# Stepwise mutation of a minibinder against the DUF2004 domain-containing protein from Edaphocola

The target was the DUF2004 domain-containing protein from Edaphocola; the sequence used may be one domain of it.

Target sequence: MKNYTLPYYGTIDFDNMESEYYANMTLSNDQIELELNLLDDTIDLEQLDAIKIFLNNIEHILKKPKFYIEHASADGSDEGVEMYVDHHLQEFNNETLKEILAYSHPDTDLKTALIKALRPVRISIDIEDTEHEPTVVIDYTIDPDKTQYILVCETKLDGSVLSTSMES

Starting binder sequence: SFEKAIRKVLEYLEEFISSGDSPEAEELAQRIRRLLRSAVRRKVRAEGGSPEEALETLEELERLLEEDPEKFEEKFRRFFGV

Modelled complex:
Amino acid sequence: MKNYTLPYYGTIDFDNMESEYYANMTLSNDQIELELNLLDDTIDLEQLDAIKIFLNNIEHILKKPKFYIEHASADGSDEGVEMYVDHHLQEFNNETLKEILAYSHPDTDLKTALIKALRPVRISIDIEDTEHEPTVVIDYTIDPDKTQYILVCETKLDGSVLSTSMES
Amino acid sequence: SFEKAIRKVLEYLEEFISSGDSPEAEELAQRIRRLLRSAVRRKVRAEGGSPEEALETLEELERLLEEDPEKFEEKFRRFFGV
């Protein structure tokens, strides 16, 4: 096997593999940066097949981490989500938040509006080696021009959430 | 294992130090940051650590990359045991 073709990334040349590959995609008018990181010298075709399935179904699979974030916010059950929400509610007054969130709805609570405004801006797939499943890291923001902070959600290829954290 | 990532970070670091204040140096720094983020997060998770522990390591390494690349290399090698 000399070559493997992935959606968005194109061809991986096994005789001249890079350690990282980059691409871009559009999802619901959002521009998303795509990364693929090969952390070891060996690569498993079964892992690449699974990644291809993820990439071909990415719009659908991404609903799962977004659903997780929404319910964790409603329940207060995830530390990373709560930290992101609390930070932005404390840092910005209501008028500034309404500008960031691009809507003004007097009956919408700000926490719900903030969570609905989250959109992915970067998705990384990390391949550690042949003995570990690839993982996905999704960077969400409410507004990349108004806040330096992102909500980072790590998932399996099927979208199951492994962790969240706030990063800058 | 992280052998490819470790090797590439050290290669990019050598080129980064040699490049001064150029667009190539900034691109190399971004490549280092991306590989670090991926490898550090996975290593910390494999050892039972939290995302917050990984972020502490990443923030220190990223600071050193800008301020003191020699100390960056020392801490990086210590963290990965190389």

Every structure described here is a computed model, and every verdict on binding is likewise a prediction from the modelled interface, not a measurement.

## 1. L35K

A single mutation was made to the binder, L35K, in helix 2. The predicted outcome for binding was a large decline. In the starting design, L35 made only light contact with the target's S19, E20, N37 and L39. K35 formed a salt bridge with E20 and an H-bond to N37, but the light contact with L39 was gone, and the binder's F2 and R34 also lost packing. The new polar contacts do not explain the decline; a charged side chain may simply have suited the ground beside L39 poorly. L35 was retained.

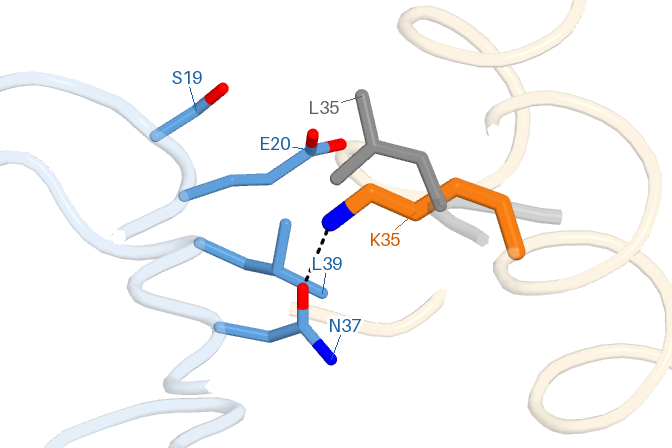
L35K in close-up, with the old side chain in gray, the new one in orange and the target's S19, E20, N37 and L39 in blue. Here and below, any dashes link polar atoms that lie close in one sampled model; the text goes by what most predictions agree on, which may be fewer bonds.

## 2. R45H

R45H, also in helix 2, made predicted binding much weaker. In the incumbent, R45 formed a salt bridge with E154, on a target strand, and packed on the target's L162. The model gave no trustworthy placement for the variant, so its own contacts cannot be read. Histidine is shorter than arginine and usually carries little positive charge, which probably left E154 without a firm partner. R45 stayed in the incumbent.

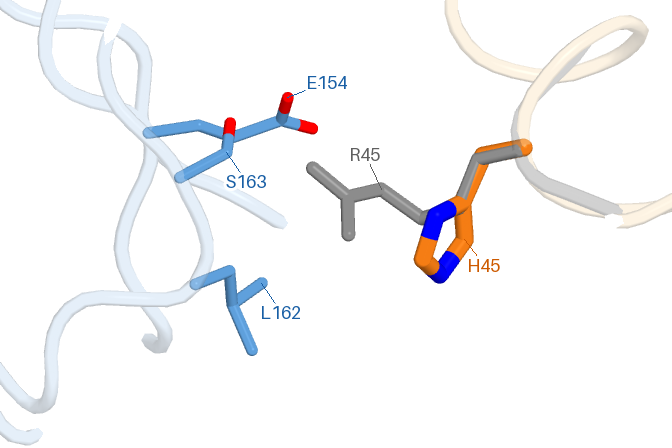
R45H laid onto the earlier design's pose, near the target's E154, L162 and S163.

## 3. F2L

Against the target, the F2L variant was predicted to perform far worse than the incumbent. F2 sits at the start of helix 1, where its ring packed on L39 and E128, both in target loops. No dependable pose was obtained with leucine. L2 was still hydrophobic, so the likelier loss was the broad, flat aromatic surface. The incumbent kept F2.

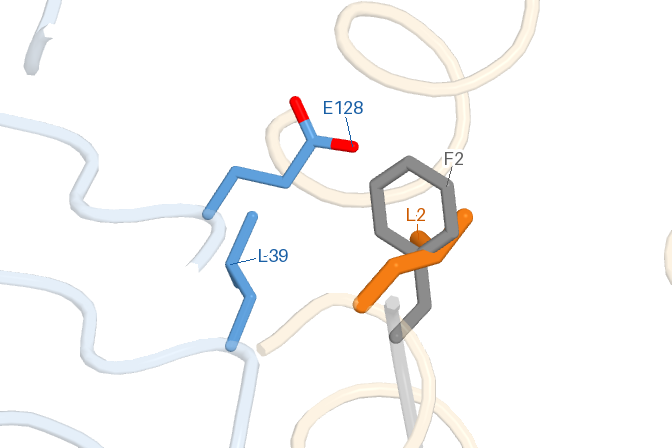
F2L laid onto the earlier design's pose, with the target's L39 and E128.

## 4. A39V

The next change to the binder was A39V, in helix 2. The predicted outcome was a large decline. A39 had only grazed the target's L39, and the model could not place the variant reliably. So slight a contact does not explain so large an effect. Both residues are nonpolar, which leaves size as the plain difference: valine's extra bulk may have been unwelcome in a close-fitting spot. A39 was kept.

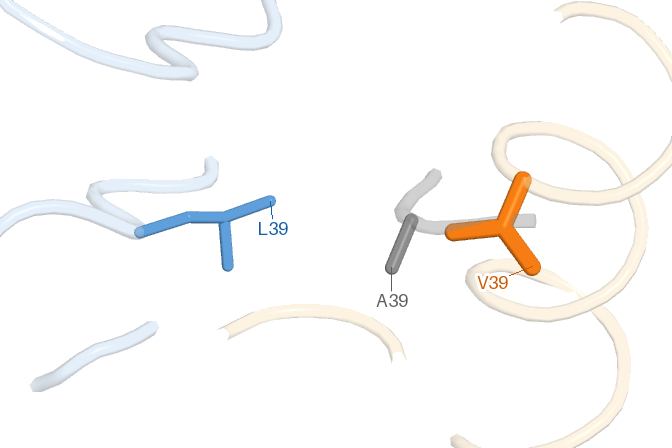
A39V in close-up beside the target's L39.

## 5. E3T, A5P, R7K and R37Y

Four mutations were made together: E3T, A5P and R7K in helix 1, and R37Y in helix 2. Together they made predicted binding much weaker. In the incumbent, E3 lay near the like-charged D40 and D41 of the target, A5 shared a backbone H-bond with L39 and packed on it, and R7 formed a salt bridge with D41. R37 bridged D139 and E167, despite lying close to the like-charged R122. The variant yielded no reliable pose. Losing the positive charge opposite D139 and E167 may have contributed, but the four effects cannot be separated. None was carried forward.

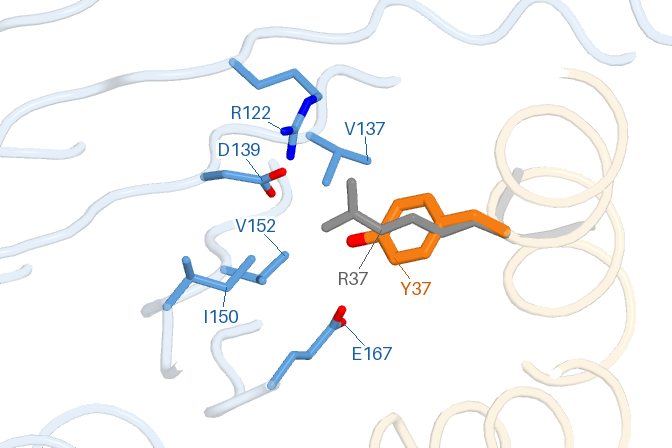
R37Y laid onto the earlier design's pose, with the target's R122, V137, D139, I150, V152 and E167.

## 6. K4M, A5I, R34Q and R41M

This step combined K4M and A5I in helix 1 with R34Q and R41M in helix 2. Against the target, the combined variant was predicted to perform far worse than the incumbent. K4 had formed a salt bridge with D41 and a backbone H-bond with L39, while A5 made its own backbone H-bond with L39 and packed there. R34 bridged E35, and R41 bridged E154 and E167. The replacements could not be placed with confidence. R41M left a neutral side chain opposite two acids, a plausible part of the loss, though no single mutation can be blamed. All four were dropped.

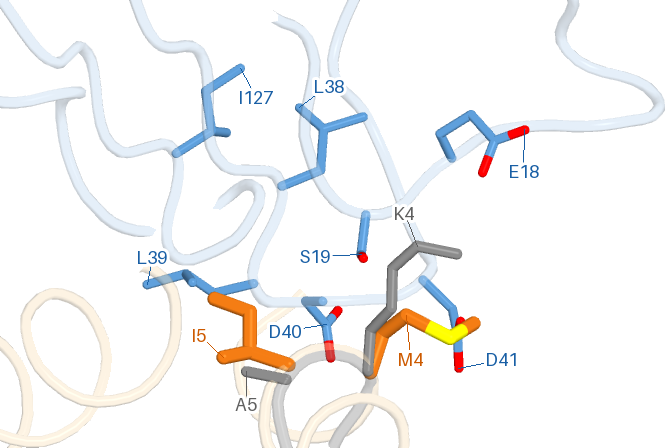
K4M and A5I laid onto the earlier design's pose, with the target's E18, S19, L38, L39, D40, D41 and I127.

## 7. A5E, K8S, R34L and E52K

Four mutations were introduced into the binder: A5E and K8S in helix 1, R34L in helix 2 and E52K in helix 3. The predicted outcome was a large decline. Previously A5 had packed on the target's L39, K8 on S19, and R34 on Y22 and E35, with a salt bridge to E35. E52 only brushed T164 and S165. The model settled on no believable pose for the variant. A5E set a charge where a small nonpolar residue had met L39, which may have hurt, but the contributions remain entangled. The incumbent was unchanged.

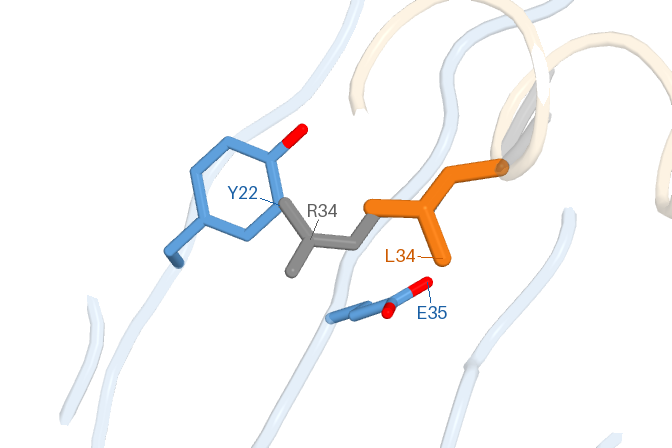
R34L laid onto the earlier design's pose, with the target's Y22 and E35.

## 8. K8L

K8L, tested alone in helix 1, made predicted binding much weaker. K8 had packed on S19, in a target loop. The variant's pose was too uncertain to show what L8 touched. Leucine has neither the positive charge nor the polar end of lysine, so it was probably a poorer match for this polar neighbor, although one modest contact hardly accounts for the size of the drop. K8 was retained.

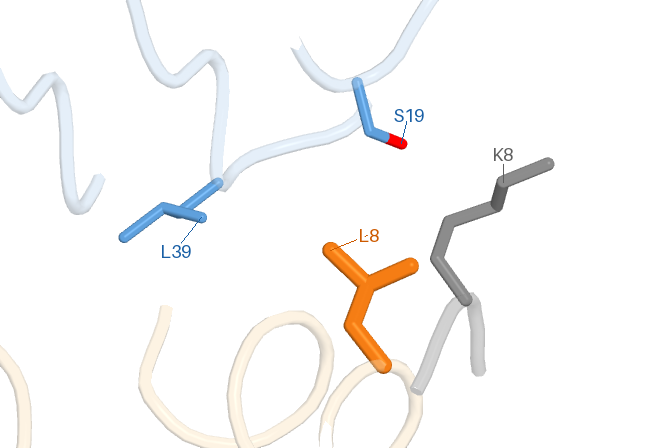
K8L in close-up, with the target's S19 and L39.

## 9. R45Y

Against the target, the R45Y variant was predicted to perform far worse than the incumbent. The mutation returned to the helix 2 position that bridged E154 and packed on L162. Tyrosine offers a large ring for packing but no positive charge, and the model again found no secure placement. With R45H also predicted to be far worse, the likeliest common cause is the loss of arginine's full charge opposite E154. R45 remained.

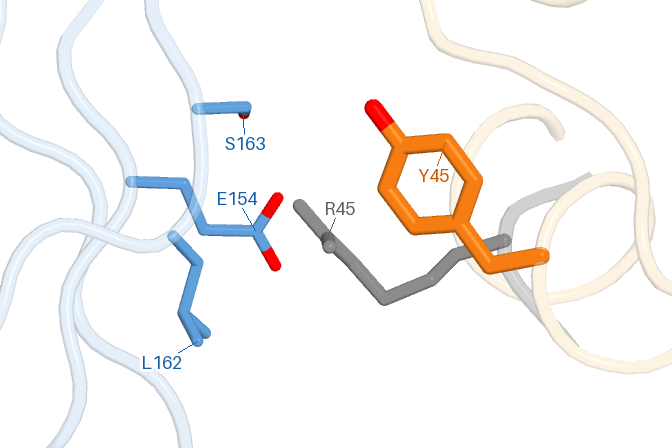
R45Y in close-up, with the target's E154, L162 and S163.

## 10. F2M

The binder was changed by F2M, at the start of helix 1. The predicted outcome was a large decline. F2 had packed on the target's L39 and E128, and no sound pose emerged with methionine in its place. Methionine is long, flexible and hydrophobic, but like the leucine of F2L it has no ring. The two results together suggest that aromaticity mattered here, at least in this version of the binder. F2 was kept.

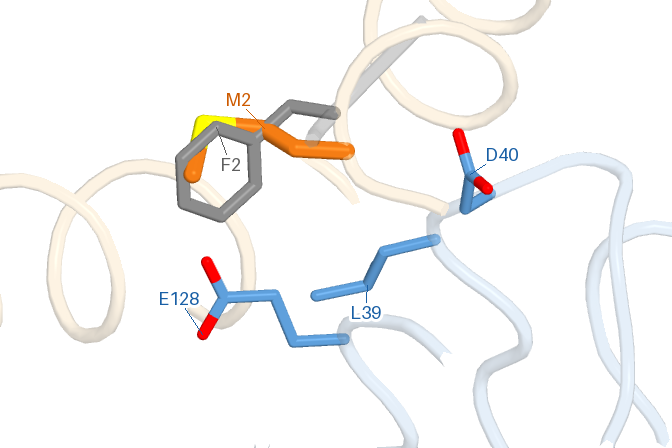
F2M laid onto the earlier design's pose, with the target's L39, D40 and E128.

## 11. L35Y

L35Y, in the middle of helix 2, made predicted binding clearly stronger. L35 had touched its surroundings only lightly, whereas Y35 packed on the target's E20, N37 and L39 and formed an H-bond to E20. The pose shifted: S1 exchanged its H-bonds with D40 and D129 for others with E128, K4 gained packing on L39, and F2 lost its own. Tyrosine probably suited this mixed patch because it is both aromatic and polar; K35 had reached E20 and N37 but not L39. L35Y was carried forward in the new incumbent.

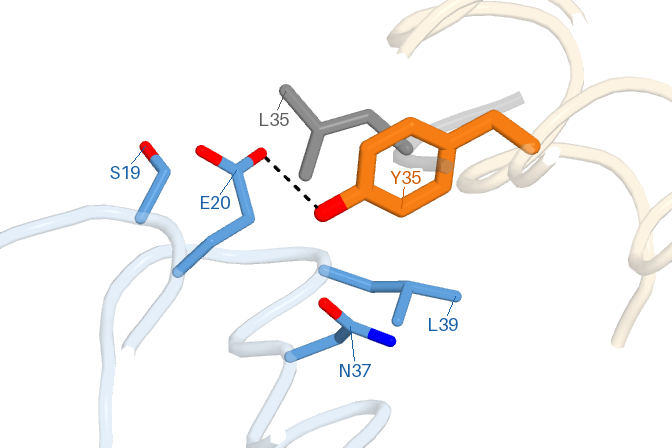
L35Y in close-up, with the target's S19, E20, N37 and L39.

## 12. K4R

Against the target, the K4R variant was predicted to perform far worse than the new incumbent. After the shift, helix 1's K4 packed on L39, D40 and E128 and formed salt bridges with D40 and D129, all in target loops. Arginine keeps the positive charge, yet its placement could not be trusted. Charge therefore does not explain the result; arginine's larger, differently shaped end may have fitted less well. K4 stayed.

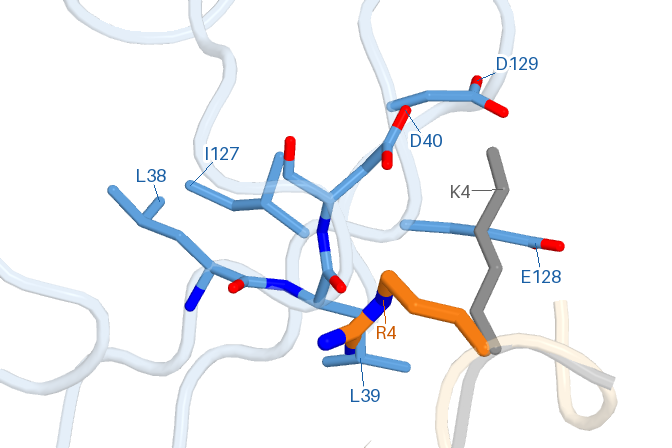
K4R laid onto the earlier design's pose, with the target's L38, L39, D40, I127, E128 and D129.

## 13. K4H

A further change was made at the same helix 1 position: K4H. The predicted outcome was a large decline. The contacts at stake were again the salt bridges with D40 and D129 and the packing on L39, D40 and E128. No convincing pose was found for the variant. Histidine is shorter than lysine and mostly uncharged near neutral pH, so it was probably a weak substitute among these acids. K4 was retained.

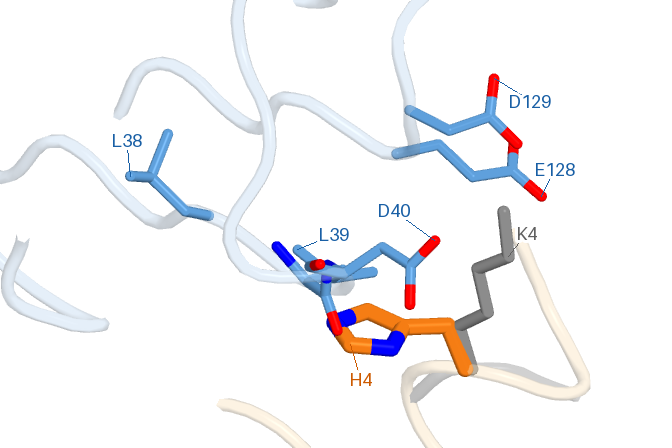
K4H laid onto the earlier design's pose, with the target's L38, L39, D40, E128 and D129.

## 14. R34Y

R34Y, in helix 2 next to Y35, made predicted binding clearly stronger. R34 had bridged E35 but also lay against the like-charged R122 of the target. Y34 gave up that salt bridge, packed on S124 and D126, and formed an H-bond to D126. Elsewhere, R41 gained a salt bridge with E154 and lost packing on V137, while R7 gained an H-bond to the backbone of L39. Relief from the repulsion at R122, with a polar contact still available, may explain the gain. R34Y joined L35Y in the incumbent.

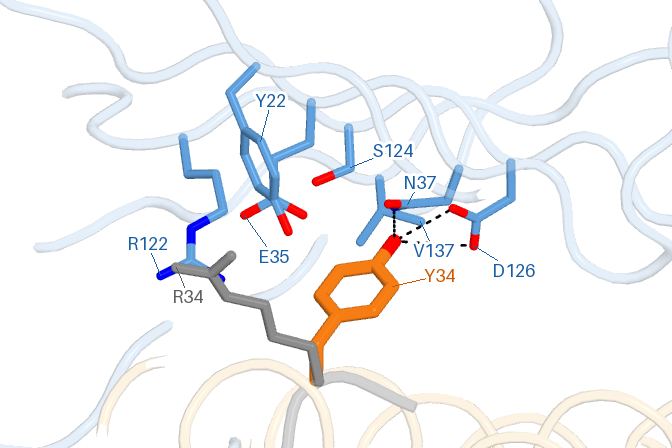
R34Y in close-up, with the target's Y22, E35, N37, R122, S124, D126 and V137.

## 15. L55Y

Against the target, the L55Y variant was predicted to perform worse than the incumbent, by a plain rather than a large margin. L55, in helix 3, packed on the target's M83, Y149, M166 and E167. Y55 kept only M83 and M166. R7 and K8 also lost their salt bridges with D40 and D41, while R31 gained one with E35. The bulkier, more polar tyrosine probably fitted this largely hydrophobic patch less well. L55 was kept.

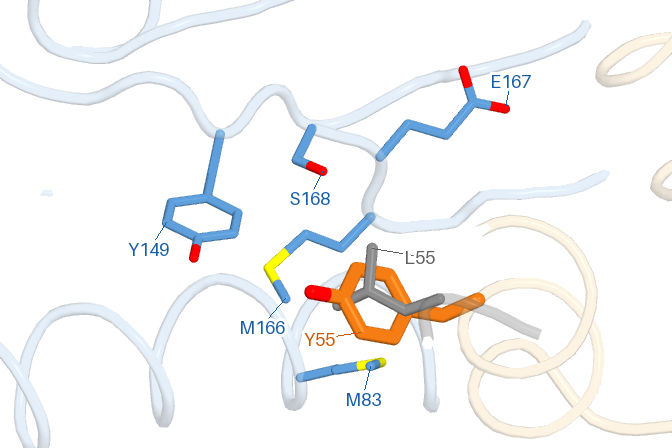
L55Y in close-up, with the target's M83, Y149, M166, E167 and S168.

## 16. K8R, P51L, A54L and E62N

Four mutations were made to the binder together: K8R in helix 1, and P51L, A54L and E62N in helix 3. The predicted outcome was a clear improvement. K8 had bridged D41 and packed on L39; R8 kept the packing, bridged E20 instead and formed an H-bond to the backbone of L38. L51 added packing on S165 to the existing contact with E79. L54 lightly touched S165 and E167, where A54 had no steady contact, and N62 exchanged an H-bond to S168 for one to that residue's backbone. K4 lost some packing. Broader contact from the larger side chains may have helped, but the gain cannot be assigned to any one mutation. All four were carried forward.

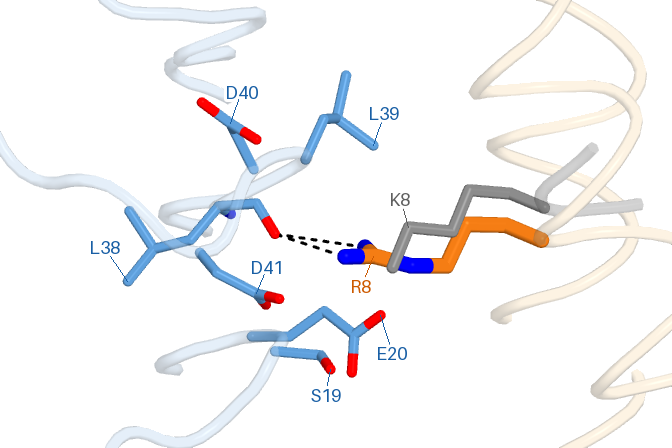
K8R in close-up, with the target's S19, E20, L38, L39, D40 and D41.

## 17. R42E

R42E, in helix 2, made predicted binding much weaker. R42 had formed a salt bridge with E128, in a target loop. In the variant, the binder took up a different pose, with E42 close to the like-charged D41. Reversing the charge on an acidic surface probably exchanged attraction for repulsion. R42 was retained.

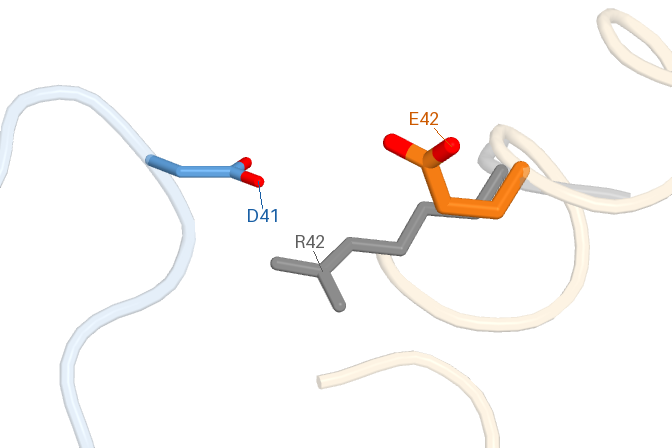
R42E, with the old binder laid onto the new pose, near the target's D41.

## Final design

The overall best was the design from step 16, which carried L35Y, R34Y, K8R, P51L, A54L and E62N. It was predicted to bind far better than the starting design, and its modelled interface was confident.

Final binder sequence: SFEKAIRRVLEYLEEFISSGDSPEAEELAQRIRYYLRSAVRRKVRAEGGSLEELLETLEELNRLLEEDPEKFEEKFRRFFGV

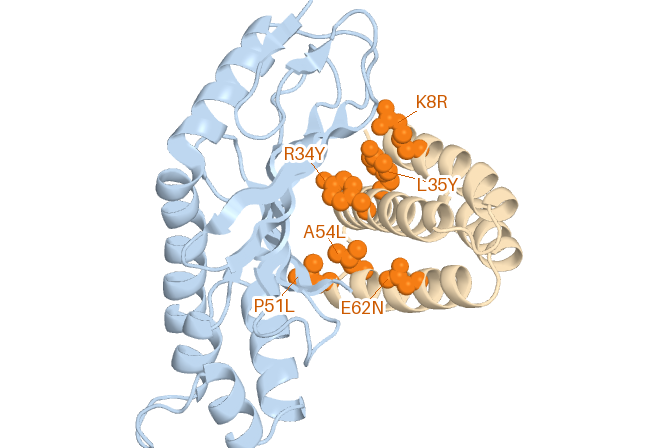
The whole final complex, with the target in pale blue, the binder in pale orange and the side chains that differ from the start as orange spheres.

## What this target wants from a binder

The predictions favor a positively charged helix 2 facing the target's acids. In the final model, R31 bridged E20, R37 bridged D139 and E167, R41 bridged E154 and E167, R42 bridged E128, and R45 bridged E154. The case is firmest for R45, where histidine and tyrosine each failed alone, and for R42, where a reversed charge failed. R37 and R41 were changed only in combinations, and R31 was never tested.

Between these arginines, tyrosine is favored at positions 34 and 35, where it can pack and still form H-bonds with D126, E20 and N37. Lysine at 35 was predicted to be far worse, so reaching the acid was not enough.

In helix 1, position 4 favors lysine specifically, since arginine and histidine both failed. Position 8 seems to want a long, positive side chain: leucine failed alone, while arginine was accepted only as part of a group. F2 outperformed leucine and methionine in the starting design, but showed no clear contact in the final model, so its role there is uncertain.

In helix 3, L55 should stay hydrophobic and no bulkier than leucine, to suit M83, Y149 and M166. Leucines at 51 and 54 and asparagine at 62 are promising but were not tested separately.

The predictions advise against acidic side chains facing the target's acids, added bulk at A39, and the loss of arginine's charge at 45. Changes at A5 appeared only in failed combinations, so that position remains unresolved.